A minibinder against a rubrerythrin diiron-binding protein

The target is a rubrerythrin diiron-binding domain-containing protein from Magnetococcaceae.

Target sequence: MNTVTAILKQALAHEAKGTAIYEKAAEITTHDDSRMLFLELAQMEDGHATQLIEQAAKSFKDINAAELKKFVDEEEGKPAPEAIVAEMADGEMRDVLNAALRFEKEAIDHYNNLLGAVESDDLKRLCQTLLKEEQGHVKQIERTLMSLDMPDEERPDL

Starting binder sequence: NRYRPFFYRLFRRHLRRLEGLSPGERRAVRREFADARARIKEIIATVPDPEEAARQIAAVIDAL

All structures and binding effects here are model predictions, and experiments might show something different.

The first design changed the binder by Asn1→Ser + His14→Gln, and it ranked better than the starting sequence. Serine kept the hydrogen bond that asparagine had made to the target's Asp157. In the binder's first helix, His14 had rested against the target's Leu39 and Gln43, whereas glutamine reached only Leu39. These contacts offered no clear reason for the gain. The design became the incumbent, the best so far and the base for further swaps.

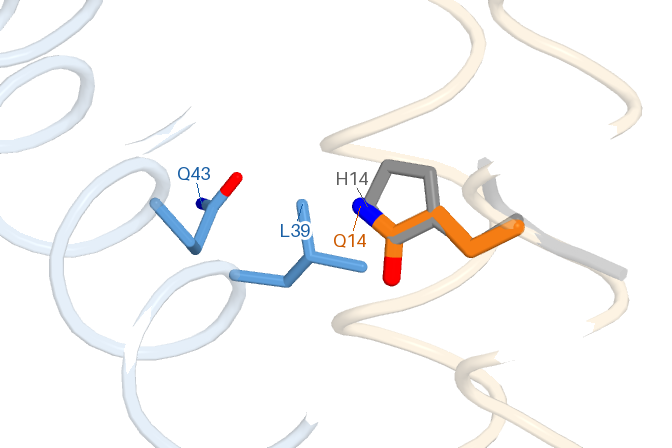
His14→Gln is shown near the target's Leu39 and Gln43, with the old side chain gray, the new one orange and target residues blue. Dashes in these pictures mark polar contacts in a single prediction; the text follows the consensus of the predictions, so the two can differ.

Arg4→Pro + Phe7→Tyr + Arg26→Lys ranked far worse, and no reliable bound structure emerged. In the incumbent, Arg4 had formed salt bridges with the target's Asp33 and Asp157, Phe7 had lain against its Met36, and Arg26 had paired with its Glu23. Proline removes a charge and a backbone hydrogen-bond donor from the first helix, making it a plausible culprit, though the swaps were not tested separately.

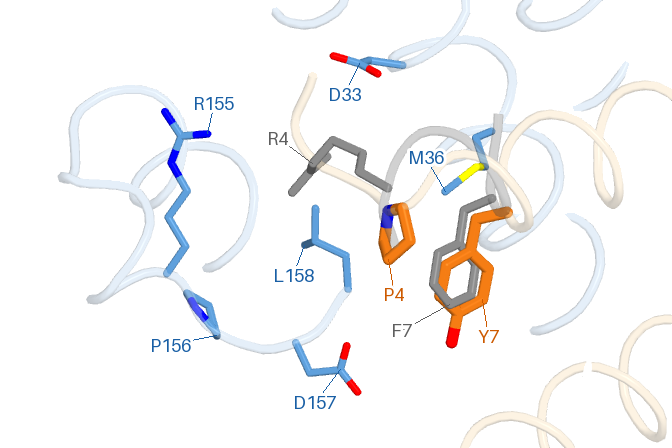
Arg4→Pro and Phe7→Tyr are shown with the target's Asp33, Met36 and Asp157.

The calculation strongly disfavored Arg27→Glu + Lys41→Phe and could not place the binder with confidence. Arg27, in the second helix, had bridged to the target's Asp46, Asp73 and Glu76, so a glutamate there would probably be repelled. Phenylalanine also could not replace the hydrogen bond from Lys41 to the backbone of the target's Leu158.

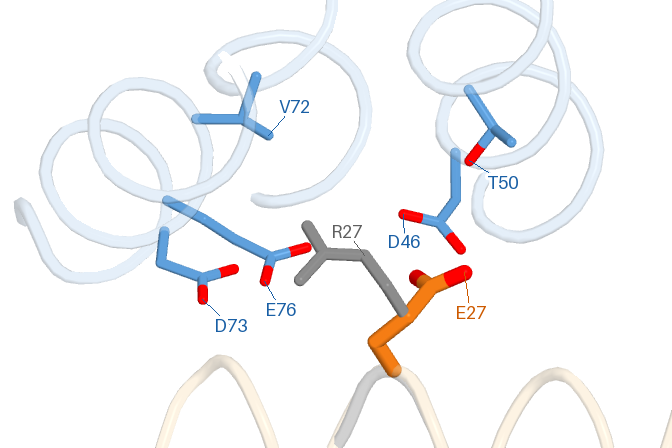
Arg27→Glu is laid onto the earlier design's pose, near the target's Asp46, Asp73 and Glu76.

Tyr8→Asn + Phe11→Tyr underperformed the incumbent in silico. Tyr8 had covered the target's Asp32, Asp33 and Met36 and hydrogen-bonded to Asp33, while the shorter asparagine touched only Asp32. Tyr11 kept phenylalanine's contacts with the target's Met36 and Leu39 and added a hydrogen bond to its Glu40. The loss at position 8 may have outweighed that addition.

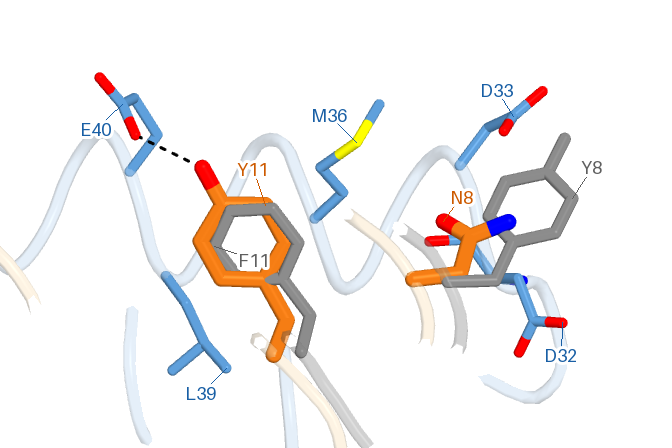
Phe11→Tyr and Tyr8→Asn appear with the target's Asp32, Asp33, Met36, Leu39 and Glu40.

Leu15→Ala + Ala34→Gly was predicted to destabilize the complex severely. Leu15 had nestled against the target's Ala26, Glu27 and Arg35, but alanine only grazed its Leu39. In the second helix, glycine gave up most of Ala34's contact with the target's Gln43. Lost packing could have contributed, as could glycine's tendency to loosen a helix, and this pairing could not distinguish them.

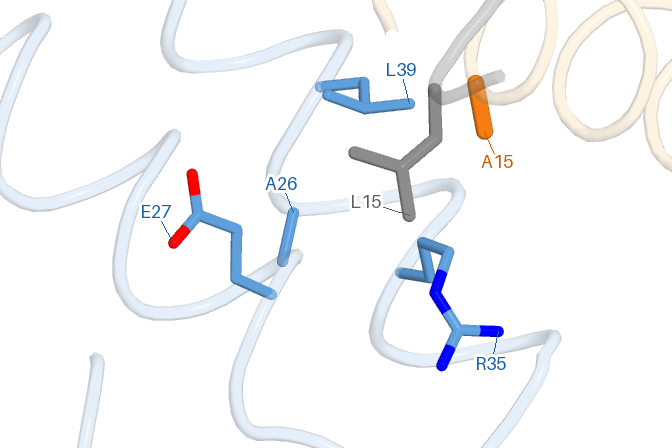
Leu15→Ala is drawn beside the target's Ala26, Glu27, Arg35 and Leu39.

With Phe11→Asn + Glu19→Lys, the binder ranked far better. Asn11 lay against the target's Arg35 and Leu39, where phenylalanine had met Met36 and Leu39. The binder's Leu15 also gained contact with Leu39, although its Arg37 lost a salt bridge to the target's Glu40. Position 19, in the loop after the first helix, made no lasting contact before or after, so the contacts did not account for so large a gain. Exchanging a negative charge for a positive one may have suited this acidic surface from a distance. Both swaps passed into the new incumbent.

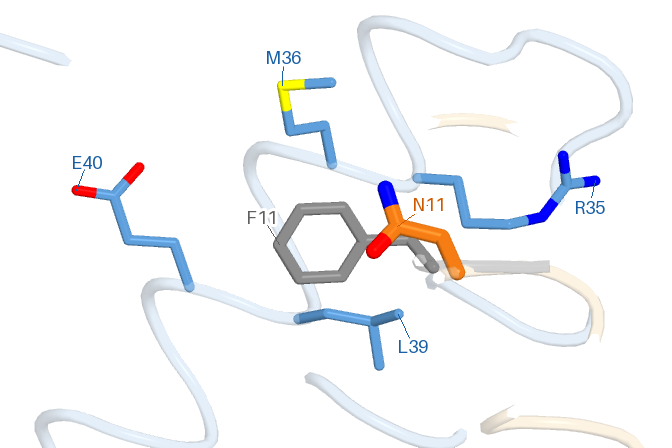
Phe11→Asn is shown among the target's Arg35, Met36, Leu39 and Glu40.

Leu15→Phe + Arg26→Lys was predicted to be highly damaging, leaving the binding arrangement uncertain. Leu15 had fitted among the target's Ala26, Glu27, Arg35 and Leu39, where a rigid ring might be too bulky. Arg26 had been pairing with the target's Glu23 and Glu27. Lysine keeps that charge but lacks arginine's reach and its broad hydrogen-bonding head, so either swap could have been responsible.

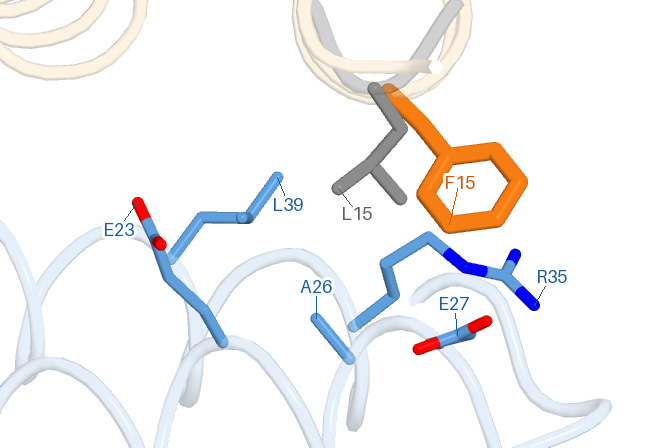
Leu15→Phe is drawn with the target's Glu23, Ala26, Glu27, Arg35 and Leu39.

Arg12→His + Leu18→Phe + Arg26→Ile ranked worse than the incumbent. Arg12 had formed a salt bridge with the target's Asp32 while sitting close to the like charge of its Arg35, and histidine hydrogen-bonded to both instead. Phe18 leaned on the target's Glu23, which leucine had only brushed. Ile26, however, lost the salt bridges to the target's Glu23 and Glu27. The new contacts apparently did not make up for the missing charge pairs.

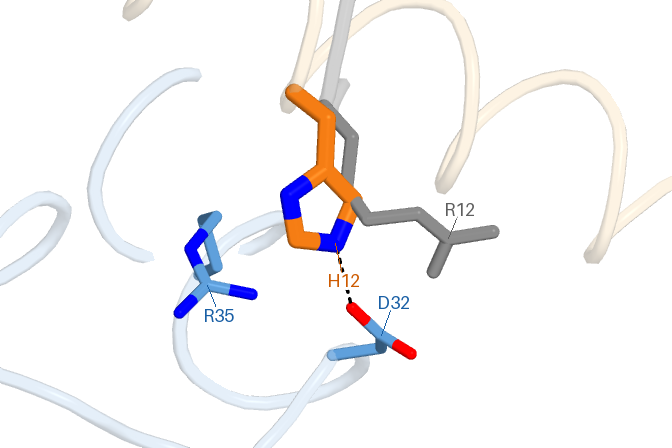
Arg12→His appears beside the target's Asp32 and Arg35.

Phe7→Ile + Arg30→His fell far short in silico, and the model settled on no trustworthy complex. Phe7 had touched the target's Met36. Arg30 had done much more, lying along the target's Thr19, Glu23 and Asp46 and forming salt bridges with Glu23, Asp46 and Glu76. Histidine is shorter and mostly uncharged at neutral pH, so it was probably a poor substitute among these carboxylates.

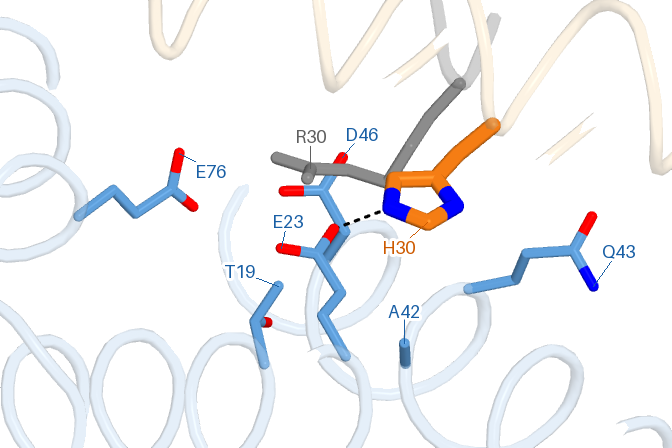
Arg30→His is shown with the target's Thr19, Glu23, Asp46 and Glu76.

Arg4→Glu + Arg30→Ala was heavily disfavored by the calculation, again without a dependable bound structure. Glu4 put a negative charge where arginine had paired with the target's Asp33, and Ala30 could offer nothing to the target's Glu23, Asp46 and Glu76. Both helices thus lost a positive charge facing acidic residues, which probably explains the result.

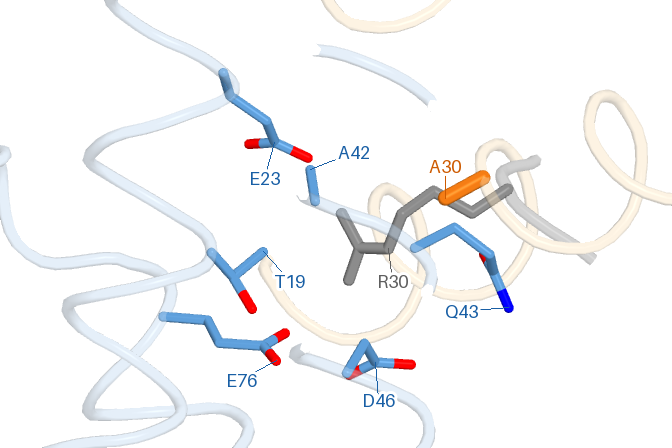
Arg30→Ala is drawn near the target's Glu23, Asp46 and Glu76.

Leu10→Phe + Asn11→Tyr + Leu15→Ala outperformed the incumbent in silico and replaced it. Tyr11 spread over the target's Met36, Leu39 and Glu40 and hydrogen-bonded to Glu40, a fit that suits a greasy ring with a polar tip. Ala15 retained only the contact with the target's Arg35, but the binder's Leu18 and Lys19 now reached the target's Glu23 and Glu27, respectively. Position 10 made no steady contact with either side chain. Tyr11 and Ala15 had each appeared in a design that ranked worse, so their companion swaps evidently mattered. One possibility is that the smaller residue at 15 let the helix settle differently around the tyrosine.

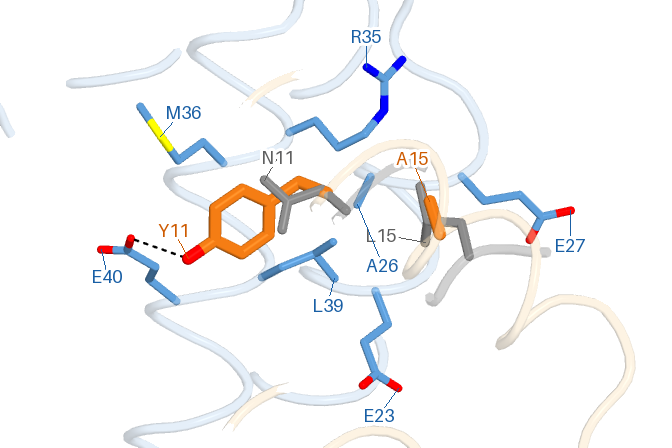
Leu15→Ala and Asn11→Tyr are shown with the target's Glu27, Arg35, Met36, Leu39 and Glu40.

Lys19→Glu + Arg30→Asn ranked far below the new incumbent. Glu19 lost lysine's contact with the target's Glu27, as might be expected between like charges. Asn30 hydrogen-bonded to the target's Glu23 but could not reproduce arginine's salt bridges to Glu23, Asp46 and Glu76. The binder shifted, and its Arg4 and Tyr8 lost their hold on the target's Asp33. This suggested that charges in the loop and second helix help position the first helix too.

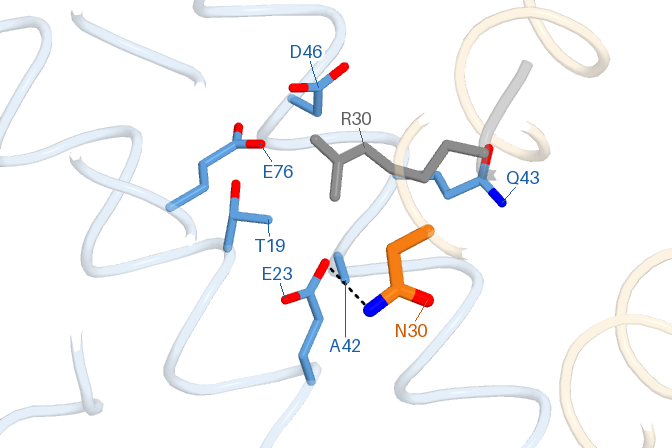
Arg30→Asn appears with the target's Glu23, Gln43, Asp46 and Glu76.

Phe7→Tyr + Leu18→Ala + Ala34→Val was predicted to destabilize the complex. Position 7 only skimmed the target's Met36 with either ring, and Val34 made fuller contact with its Gln43 than alanine had. Ala18 no longer reached the target's Glu23, and the neighbouring Lys19 of the binder lost touch with the target's Glu27. Weaker packing at the end of the first helix may have been the cost, along with valine's modest helix propensity.

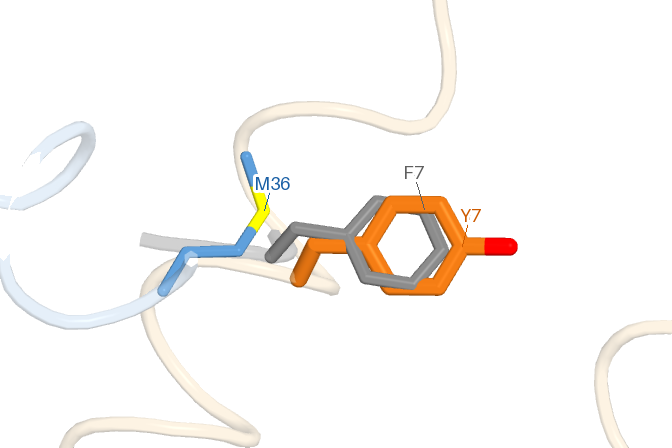
Phe7→Tyr is drawn next to the target's Met36.

The calculation rated Tyr8→Leu + Tyr11→Val as very damaging. Leu8 still touched the target's Asp32 but lost Asp33 and the hydrogen bond to it. Val11 met the target's Arg35 and Met36, giving up Leu39 and the hydrogen bond to Glu40. Hydrophobic side chains alone seemed unable to replace tyrosines that had supplied both surface contact and a hydroxyl for a nearby carboxylate.

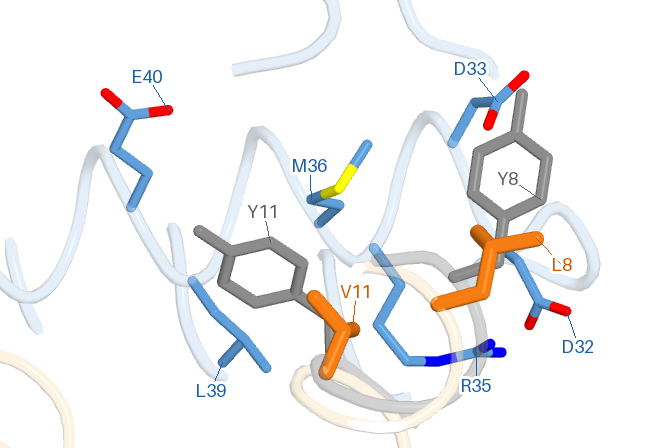
Tyr11→Val and Tyr8→Leu are shown with the target's Asp32, Asp33, Met36, Leu39 and Glu40.

Tyr11→Pro + Arg31→Thr also ranked far worse. Pro11 sat against the target's Asp32, Arg35 and Met36, leaving Leu39 and Glu40 behind, and the binder's Tyr8 lost its hydrogen bond to the target's Asp33. Arg31 had made only glancing contact with the target's Gln43, and threonine made no steady contact. A proline distorting the middle of the first helix was the likelier cause.

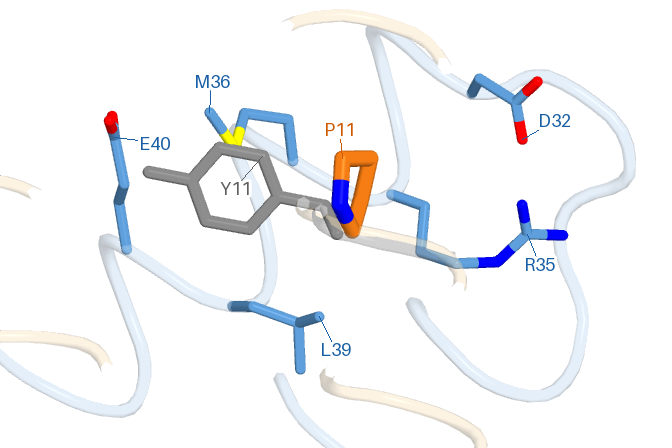
Tyr11→Pro is drawn among the target's Asp32, Arg35, Met36, Leu39 and Glu40.

Arg4→Leu + Gln14→Lys + Leu18→Pro underperformed by a wide margin in silico, with no convincing placement on the target. Leucine could not form Arg4's salt bridges to the target's Asp33 and Asp157. Lys14 introduced a charge where glutamine had rested on the target's hydrophobic Leu39. Pro18 replaced the leucine touching the target's Glu23 and may have disturbed the end of the helix. Any of these could have contributed.

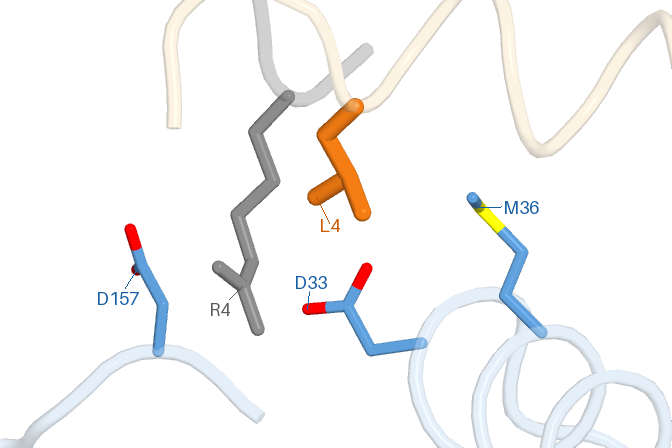
Arg4→Leu appears with the target's Asp33, Met36 and Asp157.

Tyr8→Arg + Tyr11→Ser + Arg37→Leu was predicted to destabilize the complex greatly. Arg8 stayed against the target's Asp32 and formed a salt bridge with its Asp33, but Ser11 touched only its Met36. Leu37 lost arginine's salt bridge to the target's Glu40, which the binder's Lys41 took up instead. The new charge pairs did not rescue the design, perhaps because they could not replace what the tyrosines had provided.

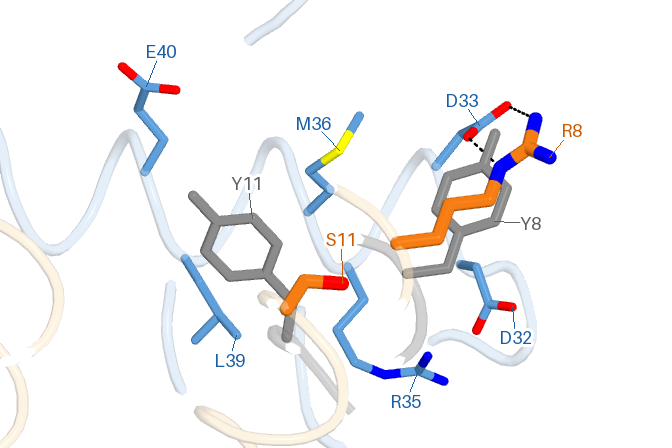
Tyr11→Ser and Tyr8→Arg are shown with the target's Asp32, Asp33, Met36, Leu39 and Glu40.

Tyr8→Gln + Arg27→Ala was strongly disfavored. Gln8 preserved the hydrogen bond to the target's Asp33 and touched its Met36, but lost the ring's packing on Asp32 and Asp33. The binder's Tyr11 also lost its hydrogen bond to the target's Glu40. Ala27 merely touched the target's Asp73, where arginine had bridged to Asp46, Asp73 and Glu76. The binder's Arg31 picked up a salt bridge to Asp73, which was apparently too little to compensate.

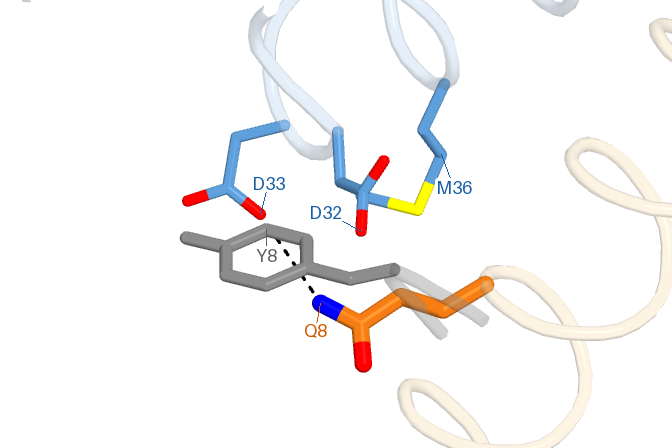
Tyr8→Gln is drawn beside the target's Asp32, Asp33 and Met36.

The best design overall was therefore the incumbent established by Leu10→Phe + Asn11→Tyr + Leu15→Ala. It ranked far better than the start and had a confidently predicted interface. Its net changes were Asn1→Ser + Leu10→Phe + Phe11→Tyr + His14→Gln + Leu15→Ala + Glu19→Lys.

Final binder sequence: SRYRPFFYRFYRRQARRLKGLSPGERRAVRREFADARARIKEIIATVPDPEEAARQIAAVIDAL

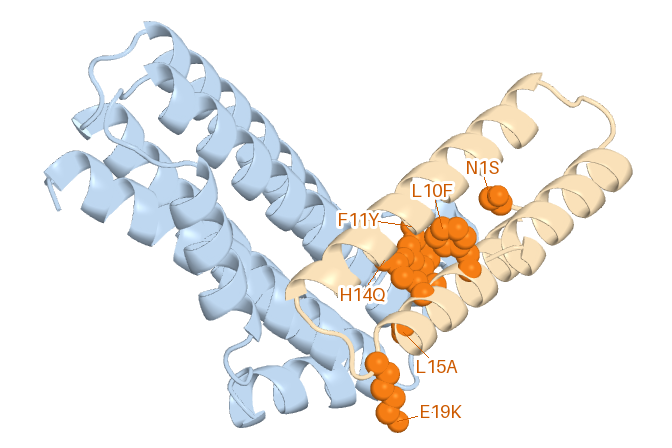
The whole final complex is shown with the target pale blue, the binder pale orange and the side chains that differ from the start as orange spheres.

Because every design combined swaps, the preferences at single positions are inferences. Above all, the predictions favor long, positive side chains facing this target's acidic surface. In the binder's second helix, that means Arg26, Arg27 and Arg30 against the target's Glu23, Asp46, Asp73 and Glu76, supported by Arg37 at the target's Glu40. In the first helix, it means Arg4 at the target's Asp33 and Asp157, and Arg12 at its Asp32. Lysine is preferred to glutamate at binder position 19, near the target's Glu27.

The predictions also favor tyrosine at binder position 8, packing and hydrogen-bonding at the target's Asp33, and leucine at 18 against its Glu23. Position 11 depends more on context: asparagine served well alongside Leu15, but the best design paired Ala15 with a tyrosine covering the target's Met36 and Leu39 and bonding to its Glu40. The changes to avoid, on these predictions, are shortening, neutralizing or reversing the interface arginines, replacing Tyr8, putting a bulky ring at 15, and introducing proline or glycine into the binding helices.